# Nanobody variants against a protease inhibitor I42 family protein

Target, a protease inhibitor I42 family protein: MRRFLCCCIAAFGLSPNCWADKVLTQLEHQKTVVLKPKESLTVKLPTNPSTGYLWFLESSDTQADTLQLTQDWKFIPRDKNQRQPIGDTTWRFTAKQAGEVTLRFIYRKPWQGPEIEPLDIREYRLVVSEQG

Starting nanobody, numbered sequentially along the chain: EVQLVESGGGLVQPGGSLRLSCAASGFTDDKYIIGWFRQAPGQEREFVALIDWIFGLADYSDSAKGRFTISRDNAKNTVYLQMNSLKPEDTGVYFCAANSLYRGGRKPESYAYWGQGTQVTVSS

Structure prediction before any mutation:
Amino acid sequence: MRRFLCCCIAAFGLSPNCWADKVLTQLEHQKTVVLKPKESLTVKLPTNPSTGYLWFLESSDTQADTLQLTQDWKFIPRDKNQRQPIGDTTWRFTAKQAGEVTLRFIYRKPWQGPEIEPLDIREYRLVVSEQG
Amino acid sequence: EVQLVESGGGLVQPGGSLRLSCAASGFTDDKYIIGWFRQAPGQEREFVALIDWIFGLADYSDSAKGRFTISRDNAKNTVYLQMNSLKPEDTGVYFCAANSLYRGGRKPESYAYWGQGTQVTVSS
């Protein structure tokens, strides 16, 4: 596929986000999101690691033929010019075949096992459809 | 393969200090917790402290809190346990252990990788 779309946007001084992901944050908890095959999705959850709590993806839904995990979690500080403990934990996915997937993220201390109730949960229902 | 090598044990008087080192190698990513456990003769392994490799988040047993400090040096792939105000009750073999962030904890049976241990003896 030709990549001329990104060059055209750059001519107006805008960010070159020709292939911007759909982004889910804590605000989309329990919402349903529709994707087309080959679309990318980023989940971005605010995290303050100094509190001892981190976001984790429950692994049972990450290997489905419908949605592929293309970047496992990564912490991105909000101020790249200064070291800050506050930022966002991100995951990236690419839609594959039509179907439905529920993503479930849990907020817990890394040393707690699954038997301990997490402090918070975010869930998203994803529907991959040829029609969008 | 993951390998952990402890060092820095020895004999000290009560009130003294020791710094243990755990040299780590063979990790394929950075999503690990590294912990210190100790074992006195005739007792089970007891949790002392843990630290996650990415953020340096630490947790301590009640007996360690306030006296011991766990830290990491990512450039040297080493975890340290600074032990201050040592007591005879701290005597034992100290083990470094490692596990995944998703499964680590205070329980020894949760850890996949173990070092050989280093002896710490606190005696008058």

All structures and outcomes are computed rather than measured, so every verdict on binding is a prediction drawn from a modelled interface.

## Round 1: L57I and L101I

The binder takes L57I in CDR2 and L101I in CDR3, and the modelled interface holds level. Ile57 keeps leucine's contacts with target Gly52, Leu54 and Trp111 but loses Pro110, while Ile101 retains target Pro110 and trades Trp73 for Phe56. Binder Tyr102 gains hydrogen bonds to target Asp72 and, through its backbone, Arg108. Gains and losses appear to cancel, and the starting design remains the incumbent, the best design so far.

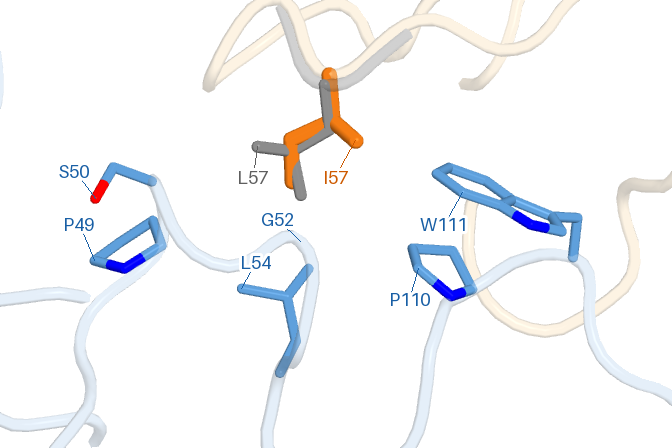
L57I is shown with the old side chain in gray, the new one in orange and target residues, including Gly52, Leu54, Pro110 and Trp111, in blue. Each close-up shows one of several predicted models, with close polar atoms joined by dashes; the text goes by what most predictions agree on, which may be fewer bonds.

## Round 2: F55N

With F55N in CDR2, the modelled interface deteriorates sharply. In the incumbent, Phe55 lies against a hydrophobic patch formed by target Pro49, Leu54, Trp73 and Phe75. The variant cannot be placed reliably on the target, so its contacts are unknown. A small, polar amide is probably a poor replacement for an aromatic ring on this surface, and Phe55 stays.

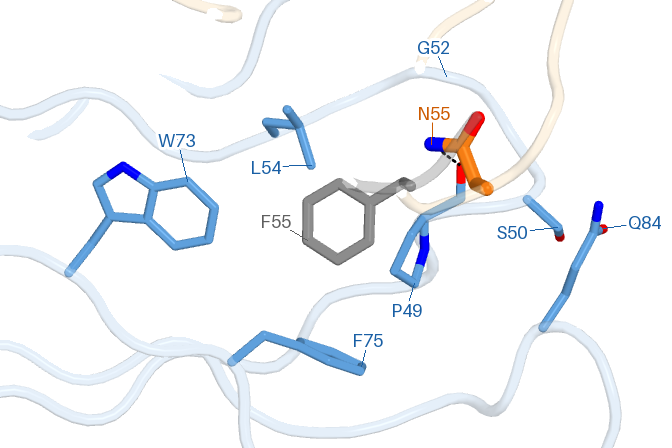
F55N is shown with target residues including Pro49, Leu54, Trp73 and Phe75.

## Round 3: F55N and G104R

Pairing F55N with G104R in CDR3 also makes the modelled interface deteriorate severely. Binder Gly104 only grazes target Pro110 and Trp111, and no dependable model shows where the arginine goes. Losing Phe55 suffices to explain the result, so little can be concluded about G104R. Neither substitution is kept.

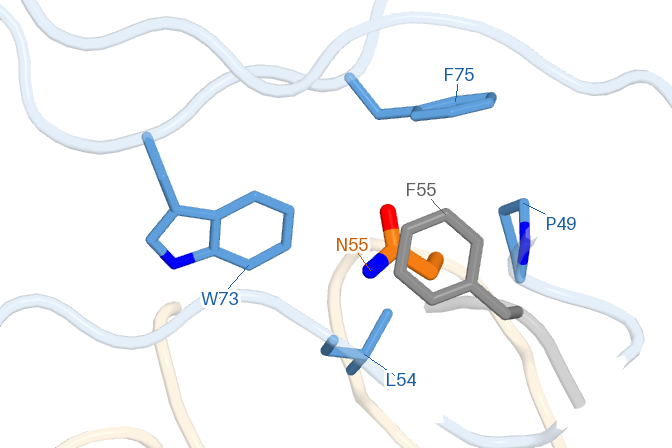
The F55N substitution of this pair appears beside target Pro49, Leu54, Trp73 and Phe75.

## Round 4: Y102L

The CDR3 substitution Y102L leaves the modelled interface about as good as before. Leucine preserves tyrosine's packing against target Phe56 but lacks its hydrogen bond to Trp73, and binder Leu57 loses contact with target Leu54. This tolerance suggests that tyrosine offers little here beyond what an aliphatic side chain supplies. The incumbent is unchanged.

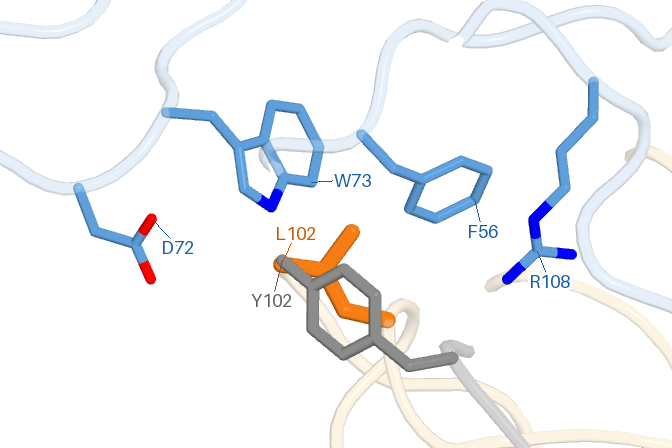
Y102L is drawn with target Phe56, Asp72, Trp73 and Arg108.

## Round 5: L50H and D59K

When CDR2 receives L50H and D59K together, the modelled interface deteriorates greatly. Both original residues rest against target Trp111, and the variant has no trustworthy bound arrangement. A more polar side chain at binder position 50, the charge reversal at 59, or both may disturb the surface that receives this tryptophan. The pair is discarded.

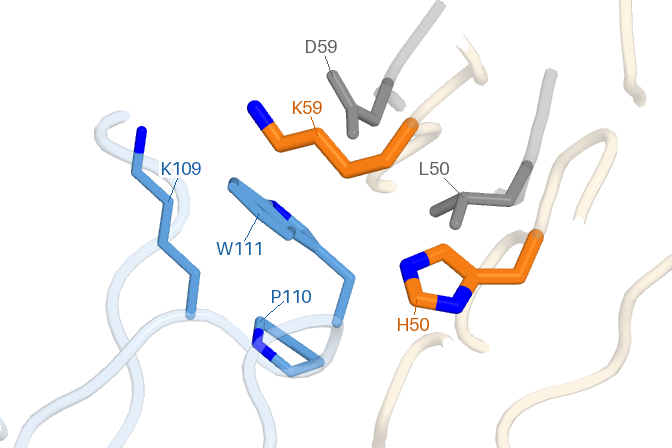
L50H and D59K are shown near target Lys109, Pro110 and Trp111.

## Round 6: G104F

G104F in CDR3 makes no appreciable difference to the modelled interface. Where glycine brushes target Pro110 and Trp111, phenylalanine reaches target Gly113 and Pro114. Packing at this peripheral spot may be worth little, or it may be offset by the loss of glycine's backbone freedom. Gly104 is retained.

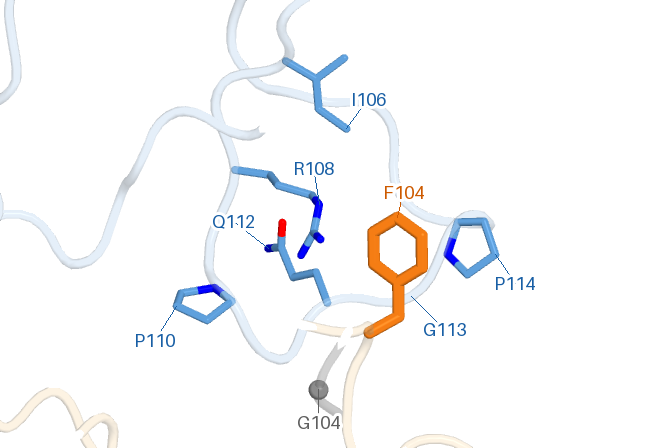
G104F is shown, with the old binder laid onto the new pose, near target Pro110, Gly113 and Pro114.

## Round 7: K31W

After K31W in CDR1, the modelled interface deteriorates. Binder Lys31 lies against target Trp73, and although a second indole could in principle stack there, the variant's placement is uncertain. The site may suit a slender, flexible side chain with a polar tip better than a bulky ring. The incumbent keeps Lys31.

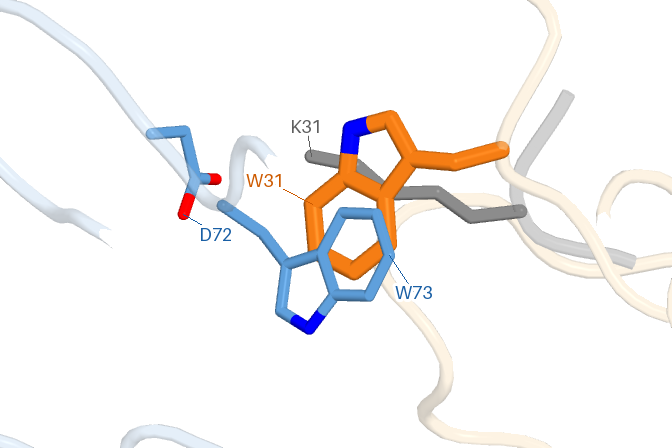
K31W appears alongside target Asp72 and Trp73.

## Round 8: L50I and L57D

L50I and L57D, both in CDR2, cause a large deterioration of the modelled interface. In the incumbent, Leu50 meets target Trp111, while Leu57 spans target Gly52, Leu54, Pro110 and Trp111. No reliable complex emerges for the variant. The cost of burying a carboxylate on that nonpolar surface is a plausible cause, although L50I may contribute. Both leucines stay.

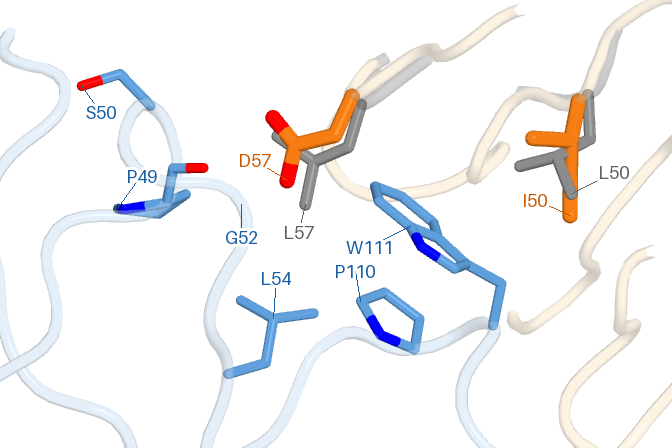
L57D and L50I are shown, with the variant laid onto the earlier design's pose, near target Gly52, Leu54, Pro110 and Trp111.

## Round 9: Y102E

With Y102E in CDR3, the modelled interface improves greatly. Glutamate maintains the packing against target Phe56 and the hydrogen bond to Trp73, and its backbone now bonds to target Arg108. The gain comes despite the nearby negative charge of target Asp72.

The backbone bond also appears in round 1 without net benefit, so it is unlikely to be the whole explanation. A carboxylate may be a better hydrogen-bond partner for Trp73, or may benefit from the positive charge of Arg108. This variant becomes the incumbent.

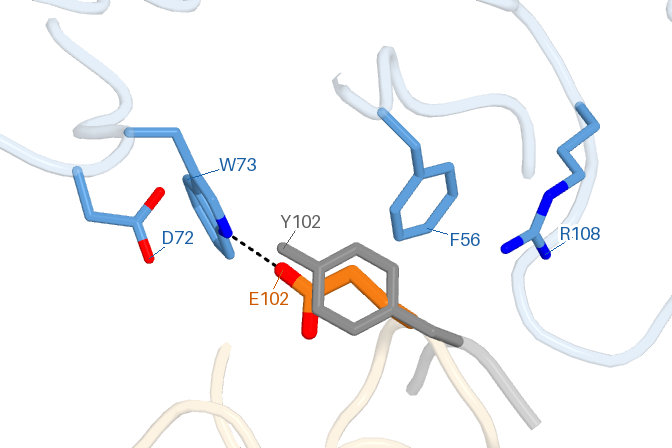
Y102E is shown among target Phe56, Asp72, Trp73 and Arg108.

## Round 10: G104M

G104M is introduced into CDR3 of the new incumbent, and the modelled interface deteriorates. Methionine settles against target Pro110 and Trp111, which glycine scarcely reaches, so the contacts alone do not explain the decline. A side chain here might strain the loop. Gly104 remains.

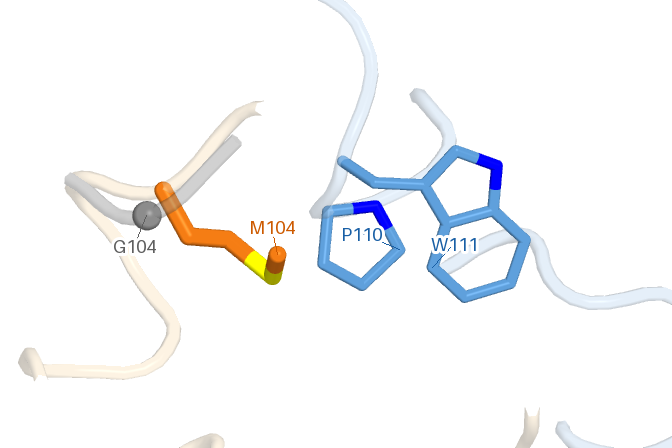
G104M is drawn beside target Pro110 and Trp111.

## Round 11: L50Q and D59E

The CDR2 pair L50Q and D59E makes the modelled interface deteriorate. Both new residues still touch target Trp111, but the hydrogen bond that Asp59 makes to it in the incumbent disappears, as does its contact with binder Leu57. Since glutamate preserves the charge, the cause may be its extra length, the polarity of Gln50, or both. Neither is carried forward.

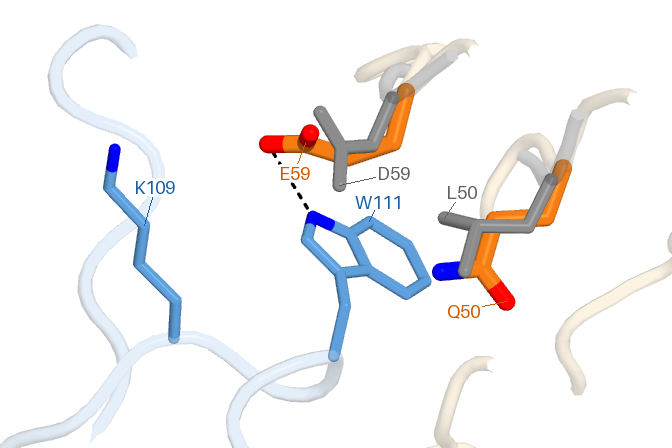
L50Q and D59E appear with target Lys109 and Trp111.

## Round 12: F55N

F55N recurs, now alongside binder Glu102, and the modelled interface again deteriorates steeply. Without the ring that covers target Pro49, Leu54, Trp73 and Phe75, the binder finds no well-defined position. The improved CDR3 apparently cannot compensate for this loss in CDR2, and the incumbent stands.

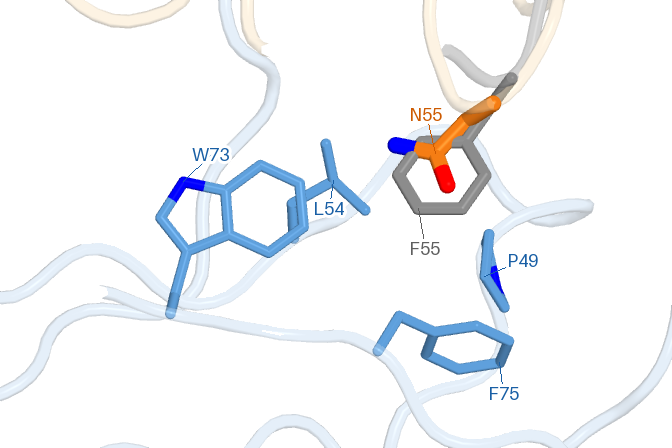
F55N is pictured with target Pro49, Leu54, Trp73 and Phe75.

## Round 13: L50Y and D59Y

On introducing L50Y and D59Y into CDR2, the modelled interface deteriorates. Both tyrosines contact target Trp111, but the hydrogen bond from binder position 59 is lost. Binder Leu57 also gives up target Gly52, Leu54 and Trp111 while picking up Pro49. The larger rings seem to displace their neighbor from useful packing, and the pair is dropped.

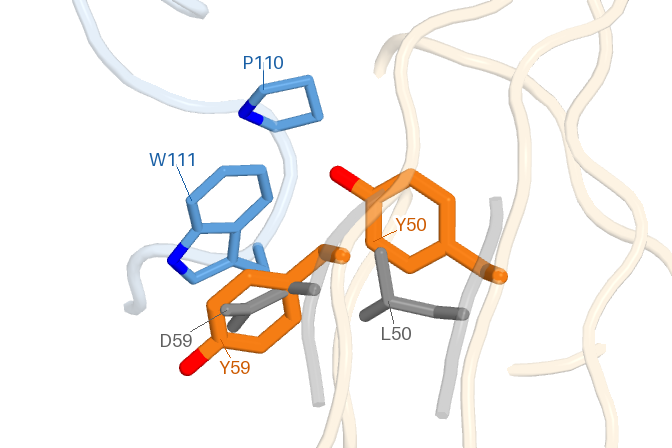
L50Y and D59Y are shown beside target Pro110 and Trp111.

## Round 14: L101F

L101F in CDR3 leads the modelled interface to deteriorate. Phenylalanine touches the same target residues as the incumbent's leucine (Leu54, Phe56, Trp73 and Pro110), and binder Ile33 and Leu57 gain contact with Pro110. However, binder Lys31 and Glu102 both lose their hydrogen bonds to target Trp73. The added bulk probably disrupts polar contacts worth more than the new packing, and the substitution is not kept.

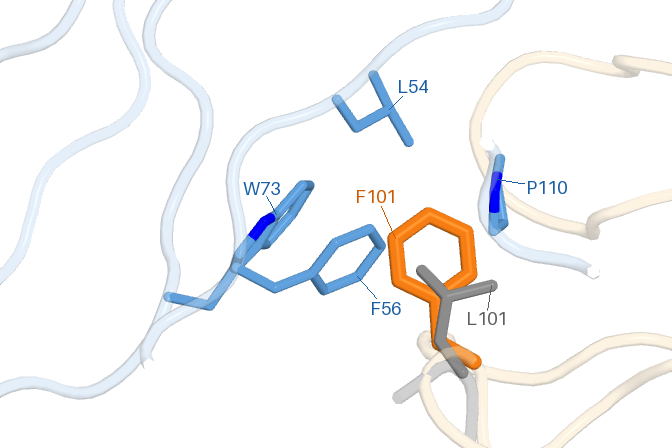
L101F is drawn among target Leu54, Phe56, Trp73 and Pro110.

## Round 15: A58H and L101I

A58H in CDR2 arrives with L101I in CDR3, and the modelled interface improves. His58, like alanine, makes only glancing contact with target Trp111. Ile101 keeps target Leu54, Trp73 and Pro110 but loses Phe56. These contacts offer no clear reason for the gain, and neither substitution is tested alone, so credit cannot be assigned. Both enter the incumbent.

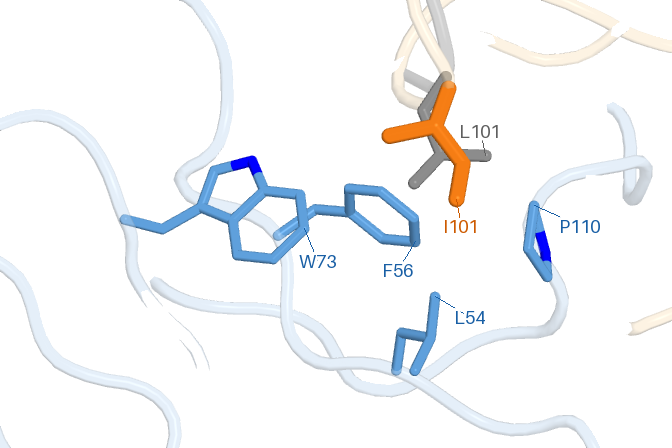
L101I is drawn among target Leu54, Phe56, Trp73 and Pro110.

## Round 16: D52T

Following D52T in CDR2, the modelled interface improves. Aspartate has no consistent partner on the target, whereas threonine rests against target Pro110, and binder Ile101 regains target Phe56. Threonine's methyl group plausibly suits the proline ring, and removing a charge beside this nonpolar surface may also help. Thr52 is carried forward.

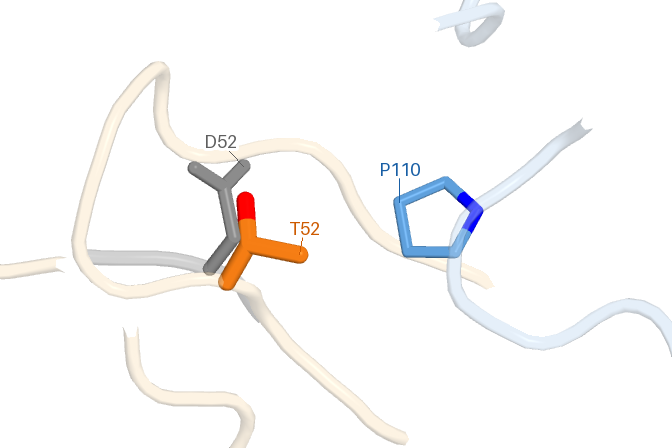
D52T is shown next to target Pro110.

## Round 17: G105Q

With G105Q in CDR3, the modelled interface is essentially unchanged. Glutamine turns a marginal contact with target Trp111 into packing, and binder Ile33 also gains contact with that ring. As at binder position 104, extra contact from this stretch of the loop brings no evident advantage. The incumbent retains Gly105.

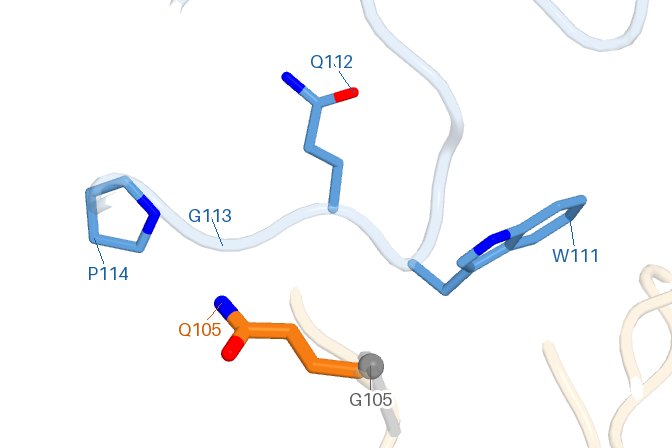
G105Q appears with target Trp111, Gln112, Gly113 and Pro114.

## Round 18: K31I

K31I in CDR1 makes the modelled interface deteriorate sharply. Isoleucine still lies against target Trp73 but cannot reproduce lysine's hydrogen bond to its backbone, and binder Glu102 loses its own bond to Trp73. Together with K31W, this suggests that nonpolar contact is insufficient at position 31 and that lysine's amino group matters. Lys31 stays.

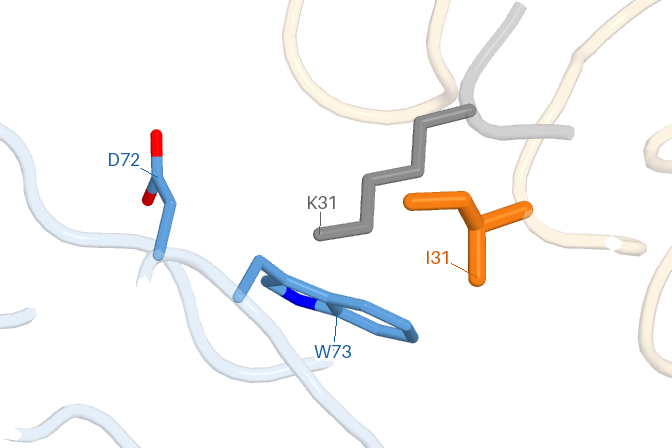
K31I is shown beside target Asp72 and Trp73.

## The final design and what the target favors

The best design overall is the incumbent from round 16, which carries D52T, A58H, L101I and Y102E. Its modelled interface is greatly improved over the start and is predicted with confidence.

Final sequence: EVQLVESGGGLVQPGGSLRLSCAASGFTDDKYIIGWFRQAPGQEREFVALITWIFGLHDYSDSAKGRFTISRDNAKNTVYLQMNSLKPEDTGVYFCAANSIERGGRKPESYAYWGQGTQVTVSS

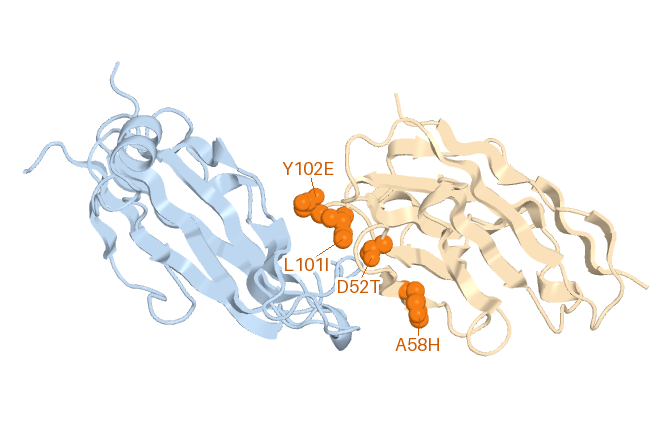
The whole final complex is shown with the target in pale blue, the binder in pale orange and the side chains changed by D52T, A58H, L101I and Y102E as orange spheres.

The predictions favor a hydrophobic center built largely from CDR2. Binder position 55 calls for a large nonpolar side chain, with phenylalanine covering target Pro49, Leu54, Trp73 and Phe75. Beside it, binder Ile54 meets target Trp73, and binder Leu57 spans target Gly52, Leu54, Pro110 and Trp111. A small, neutral threonine at binder position 52 suits target Pro110, and a medium aliphatic residue at 101 fits against target Phe56 and Pro110.

Around this center, the models prefer side chains that both pack and form hydrogen bonds. Binder Lys31 and Glu102 bond to target Trp73, with Glu102 also touching target Phe56 and engaging Arg108 through its backbone. Binder Asp59 bonds to target Trp111, against which binder Leu50 and Arg106 also rest.

The predictions argue against a small polar residue at binder position 55, hydrophobic replacements for Lys31 and an aromatic ring at 101. They also disfavor aspartate at 57 and the bulkier or more polar replacements tried at 50 and 59, although that evidence comes only from paired substitutions. Larger side chains at 104 and 105 bring no predicted benefit, so preserving the hydrophobic center and the hydrogen bonds to the target's tryptophans appears to matter more than adding contact.